The target is a DUF732 domain-containing protein from Mycobacteriaceae.

Target sequence: MTRVFATLALLIGAAITTAPTADADQDSYLKRIEPKMAFLTRTQILTEGQKVCQLIRSGHSSSDAIPMVVEDLNMSVPSAVDLIIAAVVELGC

Starting minibinder sequence: MKIKVKILSKTKDKLSVEIEIDGVILEFDYDAKNPEYFAGELKSKNDGNRTLGLIYMDNGKLEQSVPPEYEDMVENNILPLLEEIINQ

In silico complex, binder last:
Amino acid sequence: MTRVFATLALLIGAAITTAPTADADQDSYLKRIEPKMAFLTRTQILTEGQKVCQLIRSGHSSSDAIPMVVEDLNMSVPSAVDLIIAAVVELGC
Amino acid sequence: MKIKVKILSKTKDKLSVEIEIDGVILEFDYDAKNPEYFAGELKSKNDGNRTLGLIYMDNGKLEQSVPPEYEDMVENNILPLLEEIINQ
Repeated sequence: MTRVFATLALLIGAAITTAPTADADQDSYLKRIEPKMAFLTRTQILTEGQKVCQLIRSGHSSSDAIPMVVEDLNMSVPSAVDLIIAAVVELGC
Repeated sequence: MKIKVKILSKTKDKLSVEIEIDGVILEFDYDAKNPEYFAGELKSKNDGNRTLGLIYMDNGKLEQSVPPEYEDMVENNILPLLEEIINQ
């Protein structure tokens, strides 16, 4: 039996990733829409979803986002609608 | 199946319709700020006006993007109803 050692209480800091609820919402949003948008990066998809939510929170309907998404990401109207709905449903806007 | 329809607003640039199907109360809202795209929100009034999806015109035909559990209800009941209302 050894020791005389001073116990350094090494706090194993579990990096408590206090991921806000918004981060979980981002994951579900990406899981929903990424498979449909293979030509876009994850950052493009996420940034556009956040822009959709900003537009909605400023008092616009989600359908007002269609021209923005079509133009920003150079996509068809049906694809833009899918992205917008994924943002509304999964990002909570 | 019992369907109740209430037109809340209908102008050149706006359409709001409440639709009740067997206790499910939905609202369709369209406001043409940019009339290049016909698209409106379908909301659940049972669920705090939560947006379920969009109904939009593509190539002269109404289309929908809604959760799978609502697809048949929307396709079979809501799209034909909206077509009638729009053409009045």

All structures and binding effects described here are computed, not measured.

The first variant, Gly40→Gln + Ser65→Met, alters two strands of the binder. Gly40 in strand 4 grazes target Ser63, and Ser65 in strand 6 hydrogen-bonds to target Asp82. The variant is predicted to bind far less avidly than the incumbent (the best design so far, here the starting sequence), which is retained. No reliable pose emerges. Methionine lacks the hydroxyl that pairs with the aspartate, and glutamine may crowd a close approach to the target, but the two effects cannot be separated.

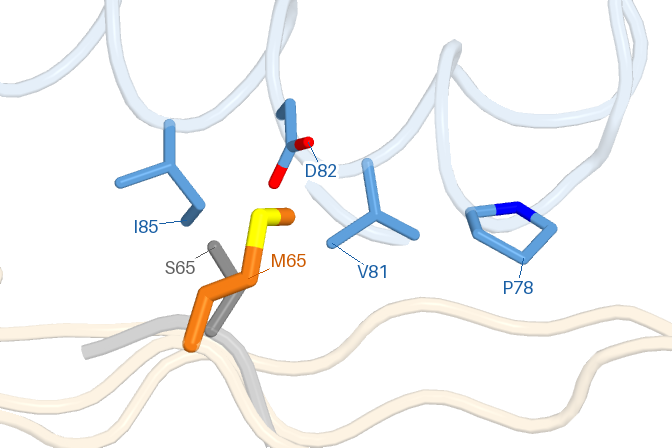
Ser65→Met, laid onto the earlier design's pose, is shown with the old side chain in gray, the new one in orange, and target Pro78, Val81, Asp82 and Ile85 in blue. Only one of the repeated predictions is pictured each time, with dashes for its possible hydrogen bonds; the text counts only contacts that most of the models share.

Arg50→Tyr + Gly53→Leu modifies binder strand 5, where Arg50 has no persistent target contact and Gly53 lightly touches target Ile85. The pair is expected to weaken binding and is not kept. The binder cannot be placed with confidence. One plausible cause is that leucine needs room beside the target helix that glycine does not, although the tyrosine may also contribute.

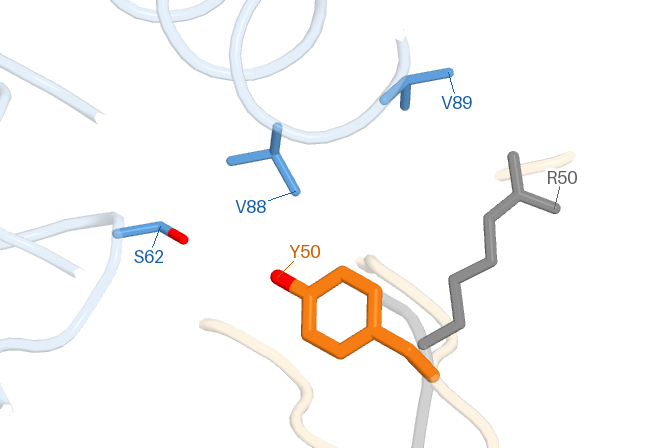
Arg50→Tyr is shown with target Ser62, Val88 and Val89.

Ala39→Glu replaces a strand 4 methyl group that just reaches target Ser63 and Ile66. In the prediction, this substitution greatly weakens binding to the target, and alanine stays. The variant has no well-defined pose. A long, charged side chain probably fits poorly here, where it would have to shed water next to the nonpolar target Ile66.

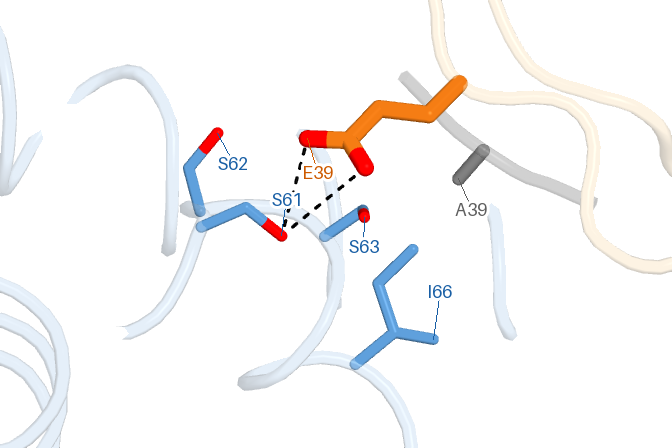
Ala39→Glu is shown with target Ser61, Ser62, Ser63 and Ile66.

Asn34→Thr + Leu54→Val combines a loop substitution with one in strand 5. Asn34 brushes target Pro67, while Leu54 rests against target Ser63, Val81 and Ile85. As modelled, this binder underperforms the incumbent by a wide margin and is set aside. Its placement on the target is unresolved. The shorter valine may fail to reach the hydrophobic surface that leucine covers, though its effect is not isolated from that of the threonine.

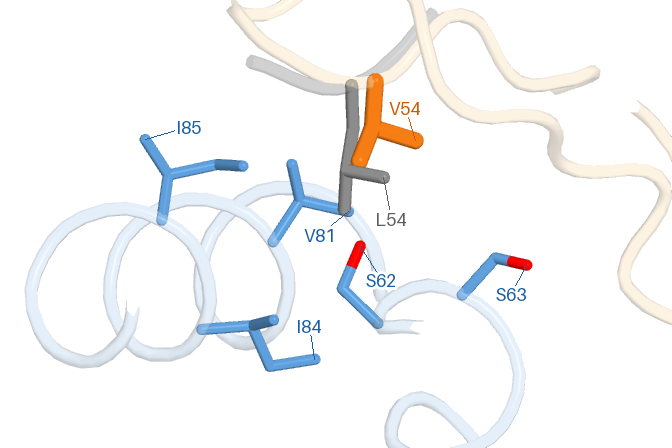
Leu54→Val is shown with target Ser62, Ser63, Val81, Ile84 and Ile85.

Ala39→Asn + Leu54→Phe enlarges both the alanine near target Ser63 and Ile66 and the leucine lying on target Ser63, Val81 and Ile85. The double substitution is predicted to leave affinity about the same, and the incumbent stands. The binder adopts a different pose, in which Phe54 contacts target Ile85 and Asn39 has no lasting partner. Repositioning may be what accommodates the larger side chains, so the result does not show that either fits the original arrangement.

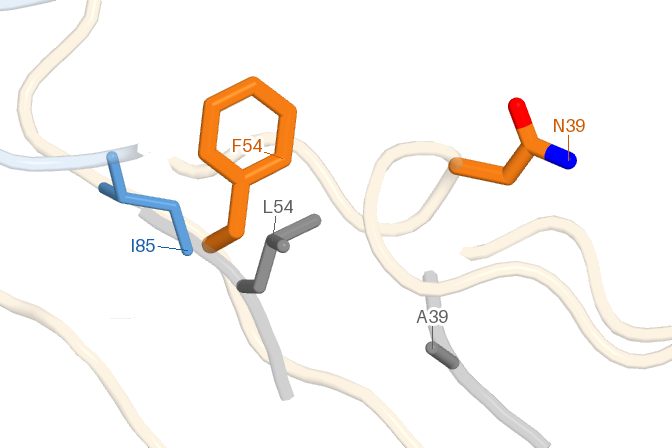
Ala39→Asn + Leu54→Phe is shown with target Ile85, with the old binder laid onto the new pose.

Arg50→Glu + Leu54→Phe pairs the same phenylalanine with a charge reversal in strand 5. Arg50 has no regular partner on the target, whereas Leu54 meets target Ser63, Val81 and Ile85. This variant is expected to bind much less avidly than the incumbent and is dropped. No dependable complex is obtained. Tolerance of Phe54 may depend on the accompanying substitution, or the new negative charge may be costly in itself.

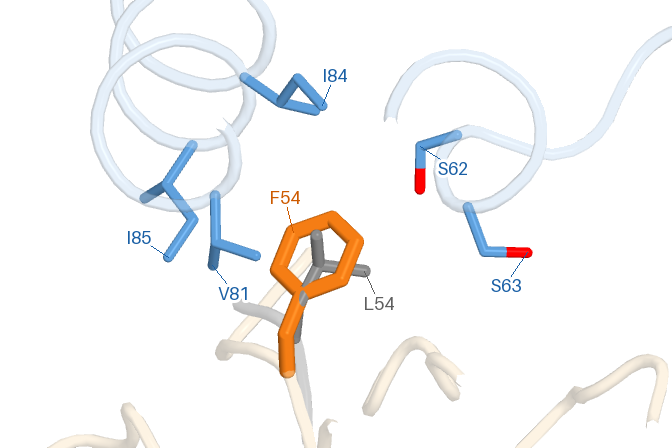
Leu54→Phe is shown with target Ser62, Ser63, Val81, Ile84 and Ile85.

Ala39→Gly removes the strand 4 methyl group that skims target Ser63 and Ile66. The substitution is expected to leave binding much as it is, so alanine is retained. Gly39 makes a backbone hydrogen bond to target Ser63. The methyl group may contribute little, or the new bond may offset its loss.

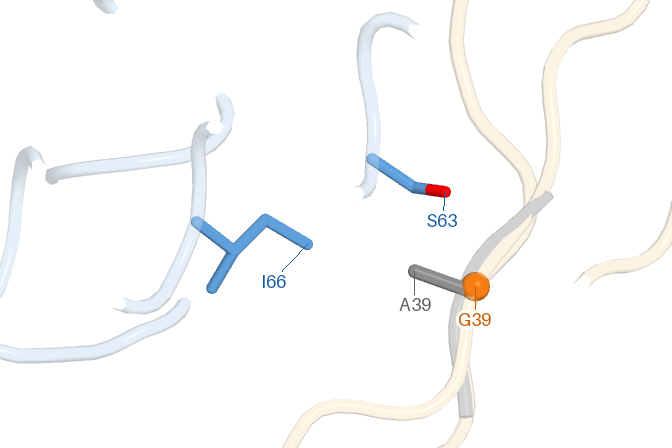
Ala39→Gly is shown with target Ser63 and Ile66.

Lys33→Leu + Asp58→Val exchanges two charged binder residues for hydrophobic ones. Lys33, in a loop, forms a salt bridge with target Asp64, and Asp58 in strand 5 sits against target Pro78. The pair weakens computed binding to the target and is not carried forward. The resulting pose is uncertain. Leucine cannot form the salt bridge, which offers a likely explanation, but the valine could share responsibility.

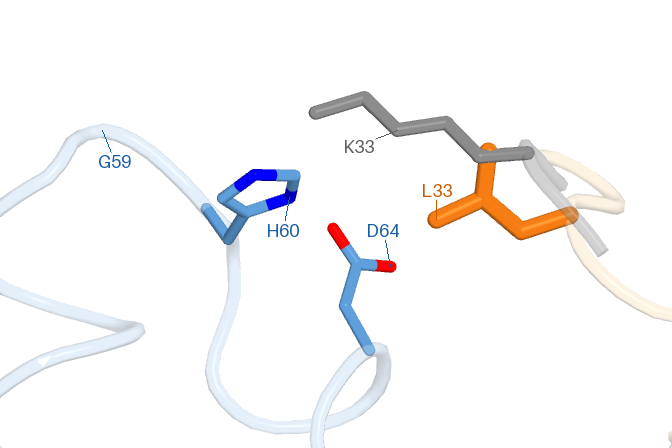
Lys33→Leu is shown with target Gly59, His60 and Asp64.

Tyr56→Leu replaces the aromatic ring in binder strand 5 that lies across target Val77, Pro78 and Val81. The binder is predicted to fall far short of the incumbent, and tyrosine stays. No convincing pose is found. Leucine is hydrophobic, but it probably lacks the reach and the broad, flat face needed to cover this patch.

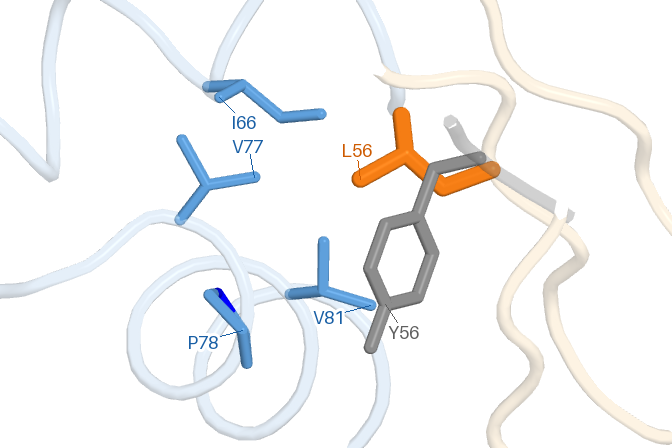
Tyr56→Leu, laid onto the earlier design's pose, is shown with target Ile66, Val77, Pro78 and Val81.

Thr51→Ile + Tyr56→Trp enlarges two strand 5 residues. Thr51 leans on target Val88, and Tyr56 on target Val77, Pro78 and Val81. The combination compromises predicted affinity and is not adopted. The geometry of the complex is unclear. Extra nonpolar bulk may not match the shape of these sites, although neither substitution can be blamed individually.

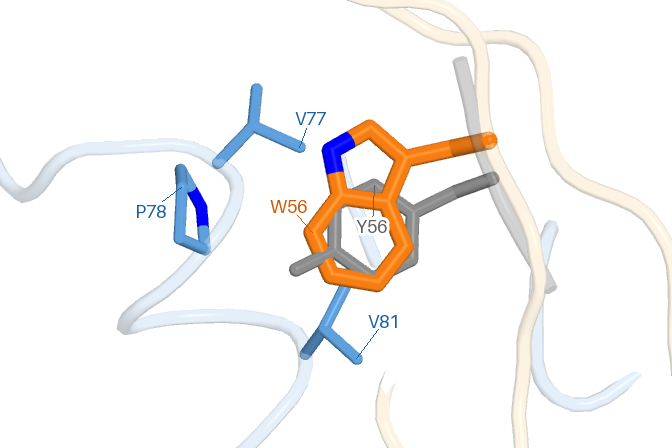
Tyr56→Trp is shown with target Val77, Pro78 and Val81.

Glu41→Ala + Gly53→Ile shortens one binder side chain and introduces another. Glu41 in strand 4 contacts target Ser61 and hydrogen-bonds to both the backbone and side chain of target Ser62, while Gly53 grazes target Ile85. The variant is predicted to bind far less avidly than the incumbent and is discarded. It settles into no clear orientation. Alanine cannot supply those hydrogen bonds, and isoleucine may crowd the target helix, so either could explain the loss.

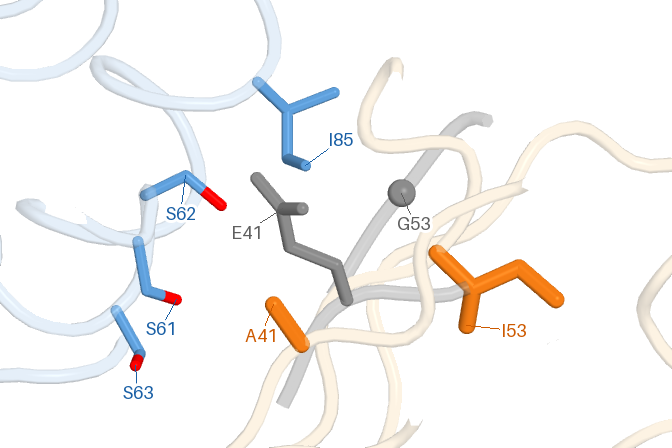
Glu41→Ala + Gly53→Ile is shown with target Ser61, Ser62, Ser63 and Ile85.

Phe38→Ser places a small polar residue in a binder loop, where the phenylalanine has no sustained contact with the target. The substitution is expected to improve binding greatly, and this variant becomes the incumbent. Ser38 likewise has no regular target partner. The one new interaction brings binder Asp31 close to the like charge of target Asp64, so the contacts do not explain the gain. Serine may act indirectly, perhaps by changing the loop conformation that presents the neighboring Tyr37 to the target.

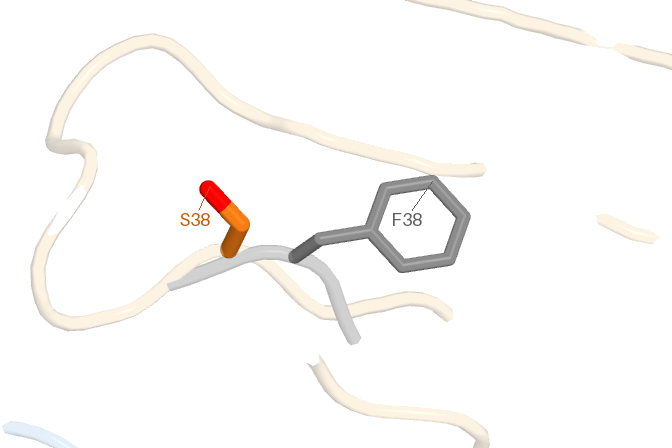
Phe38→Ser is shown with no target residue close enough to be drawn.

Asn34→Arg + Glu41→Arg adds two positive side chains to the Ser38 design. Here the loop residue Asn34 has no persistent target contact, and Glu41 hydrogen-bonds to the backbone and side chain of target Ser62. The pair strengthens modelled binding to the target, and both arginines pass into the new incumbent. Arg41 hydrogen-bonds to target Ser62, rests on target Val88 and reaches the backbone of target Cys93 with a further hydrogen bond, whereas Arg34 only brushes target Asp64 and Pro67. The pose shifts: binder Asp31 gains packing and a hydrogen bond with target Ser61 and a backbone hydrogen bond to target Ser63, while Tyr37 loses contact with target Val70 and Leu54 with target Ser63. The long reach of Arg41 and the new polar contacts plausibly underlie the gain, but this variant alone does not separate the two arginines.

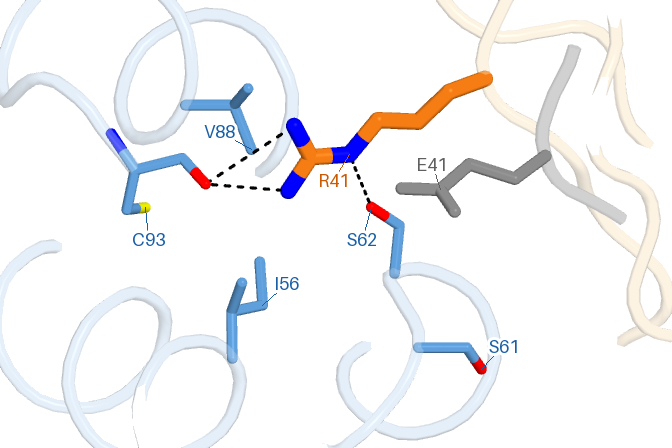
Glu41→Arg is shown with target Ile56, Ser61, Ser62, Val88 and Cys93.

Arg34→Asn reverts the loop arginine that lightly touches target Asp64 and Pro67, leaving Arg41 in place. As computed, the binder performs like the incumbent, which keeps Arg34. Asn34 has no lasting target contact. Binder Asp31 trades its packing and backbone hydrogen bond with target Ser63 for another hydrogen bond to that residue, and Tyr37 loses its backbone hydrogen bond to the same serine. Because Arg34 appears dispensable, the preceding gain most likely comes from Arg41.

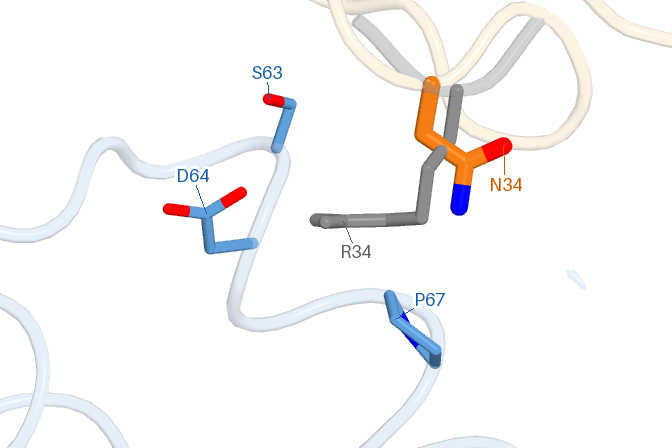
Arg34→Asn is shown with target Ser63, Asp64 and Pro67.

Leu52→Ile moves the branch point of a strand 5 side chain that does not consistently meet the target. The substitution spares predicted affinity without improving it, and leucine is kept. Ile52 also has no regular target partner, which probably explains why so conservative an exchange is tolerated.

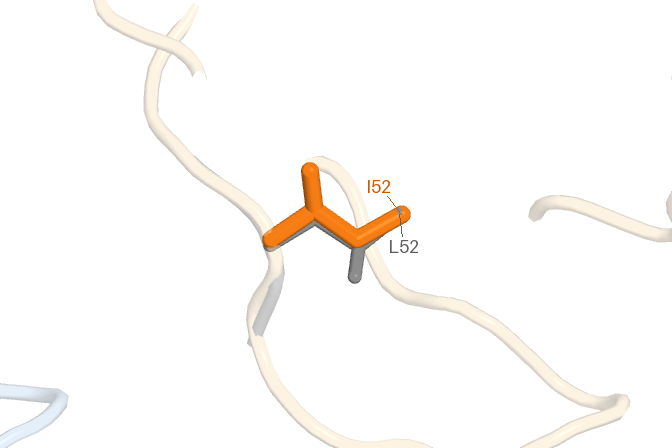
Leu52→Ile is shown with no target residue near enough to be drawn.

Arg34→Val + Ala39→Tyr alters the loop arginine that grazes target Asp64 and Pro67 and the strand 4 alanine that now sits against target Ser63. The variant is expected to bind much less avidly than the incumbent and is set aside. Its pose cannot be assigned reliably. Since position 34 tolerates the loss of arginine, crowding by the tyrosine ring is the likelier cause, although a specific penalty from valine is not excluded.

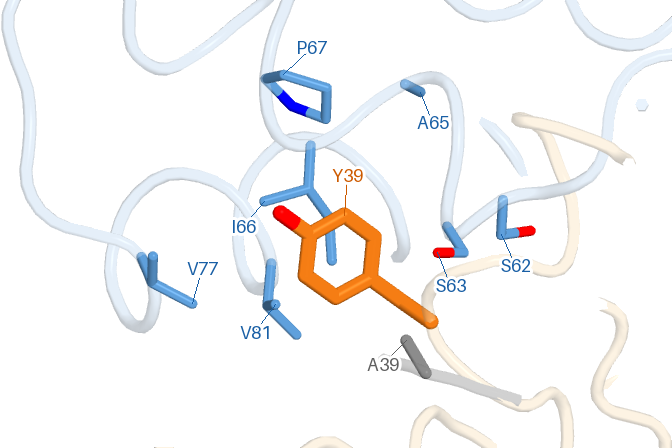
Ala39→Tyr, laid onto the earlier design's pose, is shown with target Ser62, Ser63, Ala65, Ile66, Pro67, Val77 and Val81.

Asp31→Thr + Arg41→Lys changes two polar binder residues. Asp31 in strand 3 lies against target Ser61 and Ser63, with a hydrogen bond to the first and a backbone hydrogen bond to the second, and is close to target Asp64. Arg41 contacts target Val88 and hydrogen-bonds to target Ser62 and the backbone of target Cys93. The pair is expected to weaken binding sharply and is not kept. No well-defined complex results, even though a like-charge pairing is removed and position 41 stays positive. Lysine may be unable to span the partners of arginine's guanidinium group, or threonine may miss the bond to target Ser61.

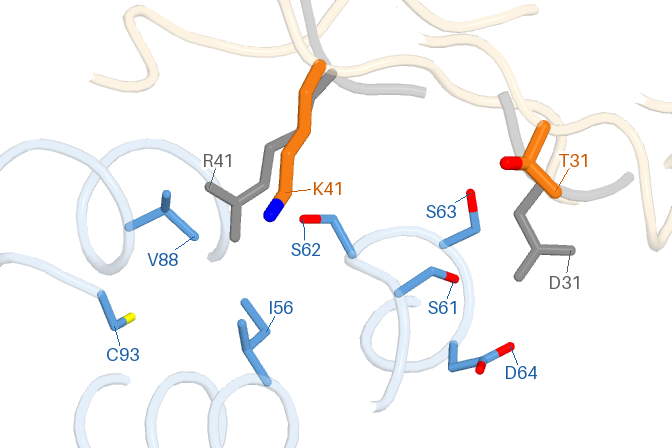
Asp31→Thr + Arg41→Lys is shown with target Ile56, Ser61, Ser62, Ser63, Asp64, Val88 and Cys93.

Gly53→Val adds a branched side chain where binder strand 5 just reaches target Ile85. In the prediction, this greatly weakens binding to the target, and glycine stays. The binder has no dependable placement. Valine may hold the strand away from the target helix or disturb the binder's own packing. This single substitution suggests that leucine and isoleucine at position 53 also contribute to the losses in their double variants.

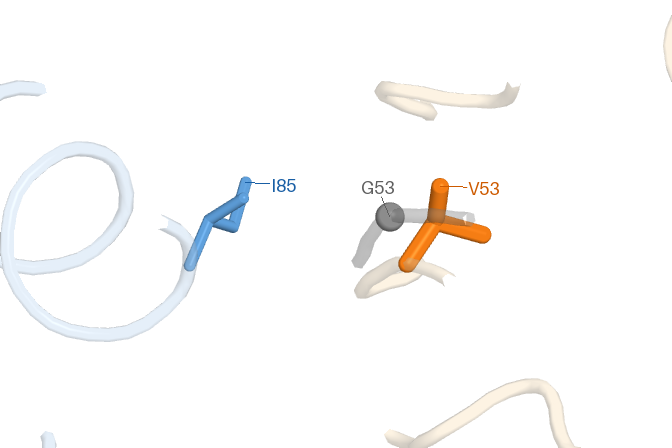
Gly53→Val is shown with target Ile85.

The best design overall carries Asn34→Arg + Phe38→Ser + Glu41→Arg. It is predicted to bind far better than the starting design, and its interface is modelled with confidence.

Final minibinder sequence: MKIKVKILSKTKDKLSVEIEIDGVILEFDYDAKRPEYSAGRLKSKNDGNRTLGLIYMDNGKLEQSVPPEYEDMVENNILPLLEEIINQ

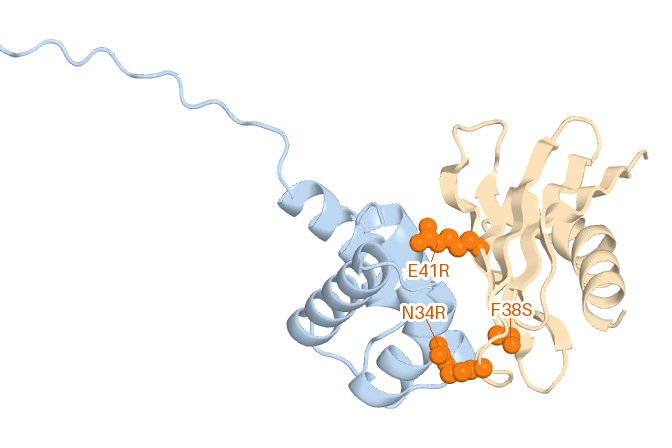
The whole final complex is shown with the target in pale blue, the binder in pale orange, and the side chains that differ from the start as orange spheres.

The predictions favor a binder that covers the target's nonpolar helical surface with side chains of closely matched size. Binder Leu54 lies on target Ser62, Val81, Ile84 and Ile85, Tyr56 on target Val77, Pro78 and Val81, and Tyr37 on target Ile66, Pro67 and Val77. Binder Thr51 and Asp58 add contacts with target Val88 and Pro78, respectively. The clearest preference among these is for tyrosine over leucine at position 56.

Around that surface, the predictions favor specific polar partners, notably an arginine at binder position 41 that links target Ser62, Val88 and Cys93. Binder Asp31 engages target Ser61 and Ser63, Lys33 pairs with target Asp64, and Ser65 bonds to target Asp82, although these three are varied only in double substitutions. Small residues are preferred where the strands approach the target: glycine at position 53, and alanine or glycine at 39. Serine is strongly favored over phenylalanine at 38 despite lacking a direct contact, while 34 accepts arginine or asparagine and 52 leucine or isoleucine. The predictions argue against branched side chains at 53, long acidic or bulky ones at 39, and trading the polar contacts for hydrophobic residues.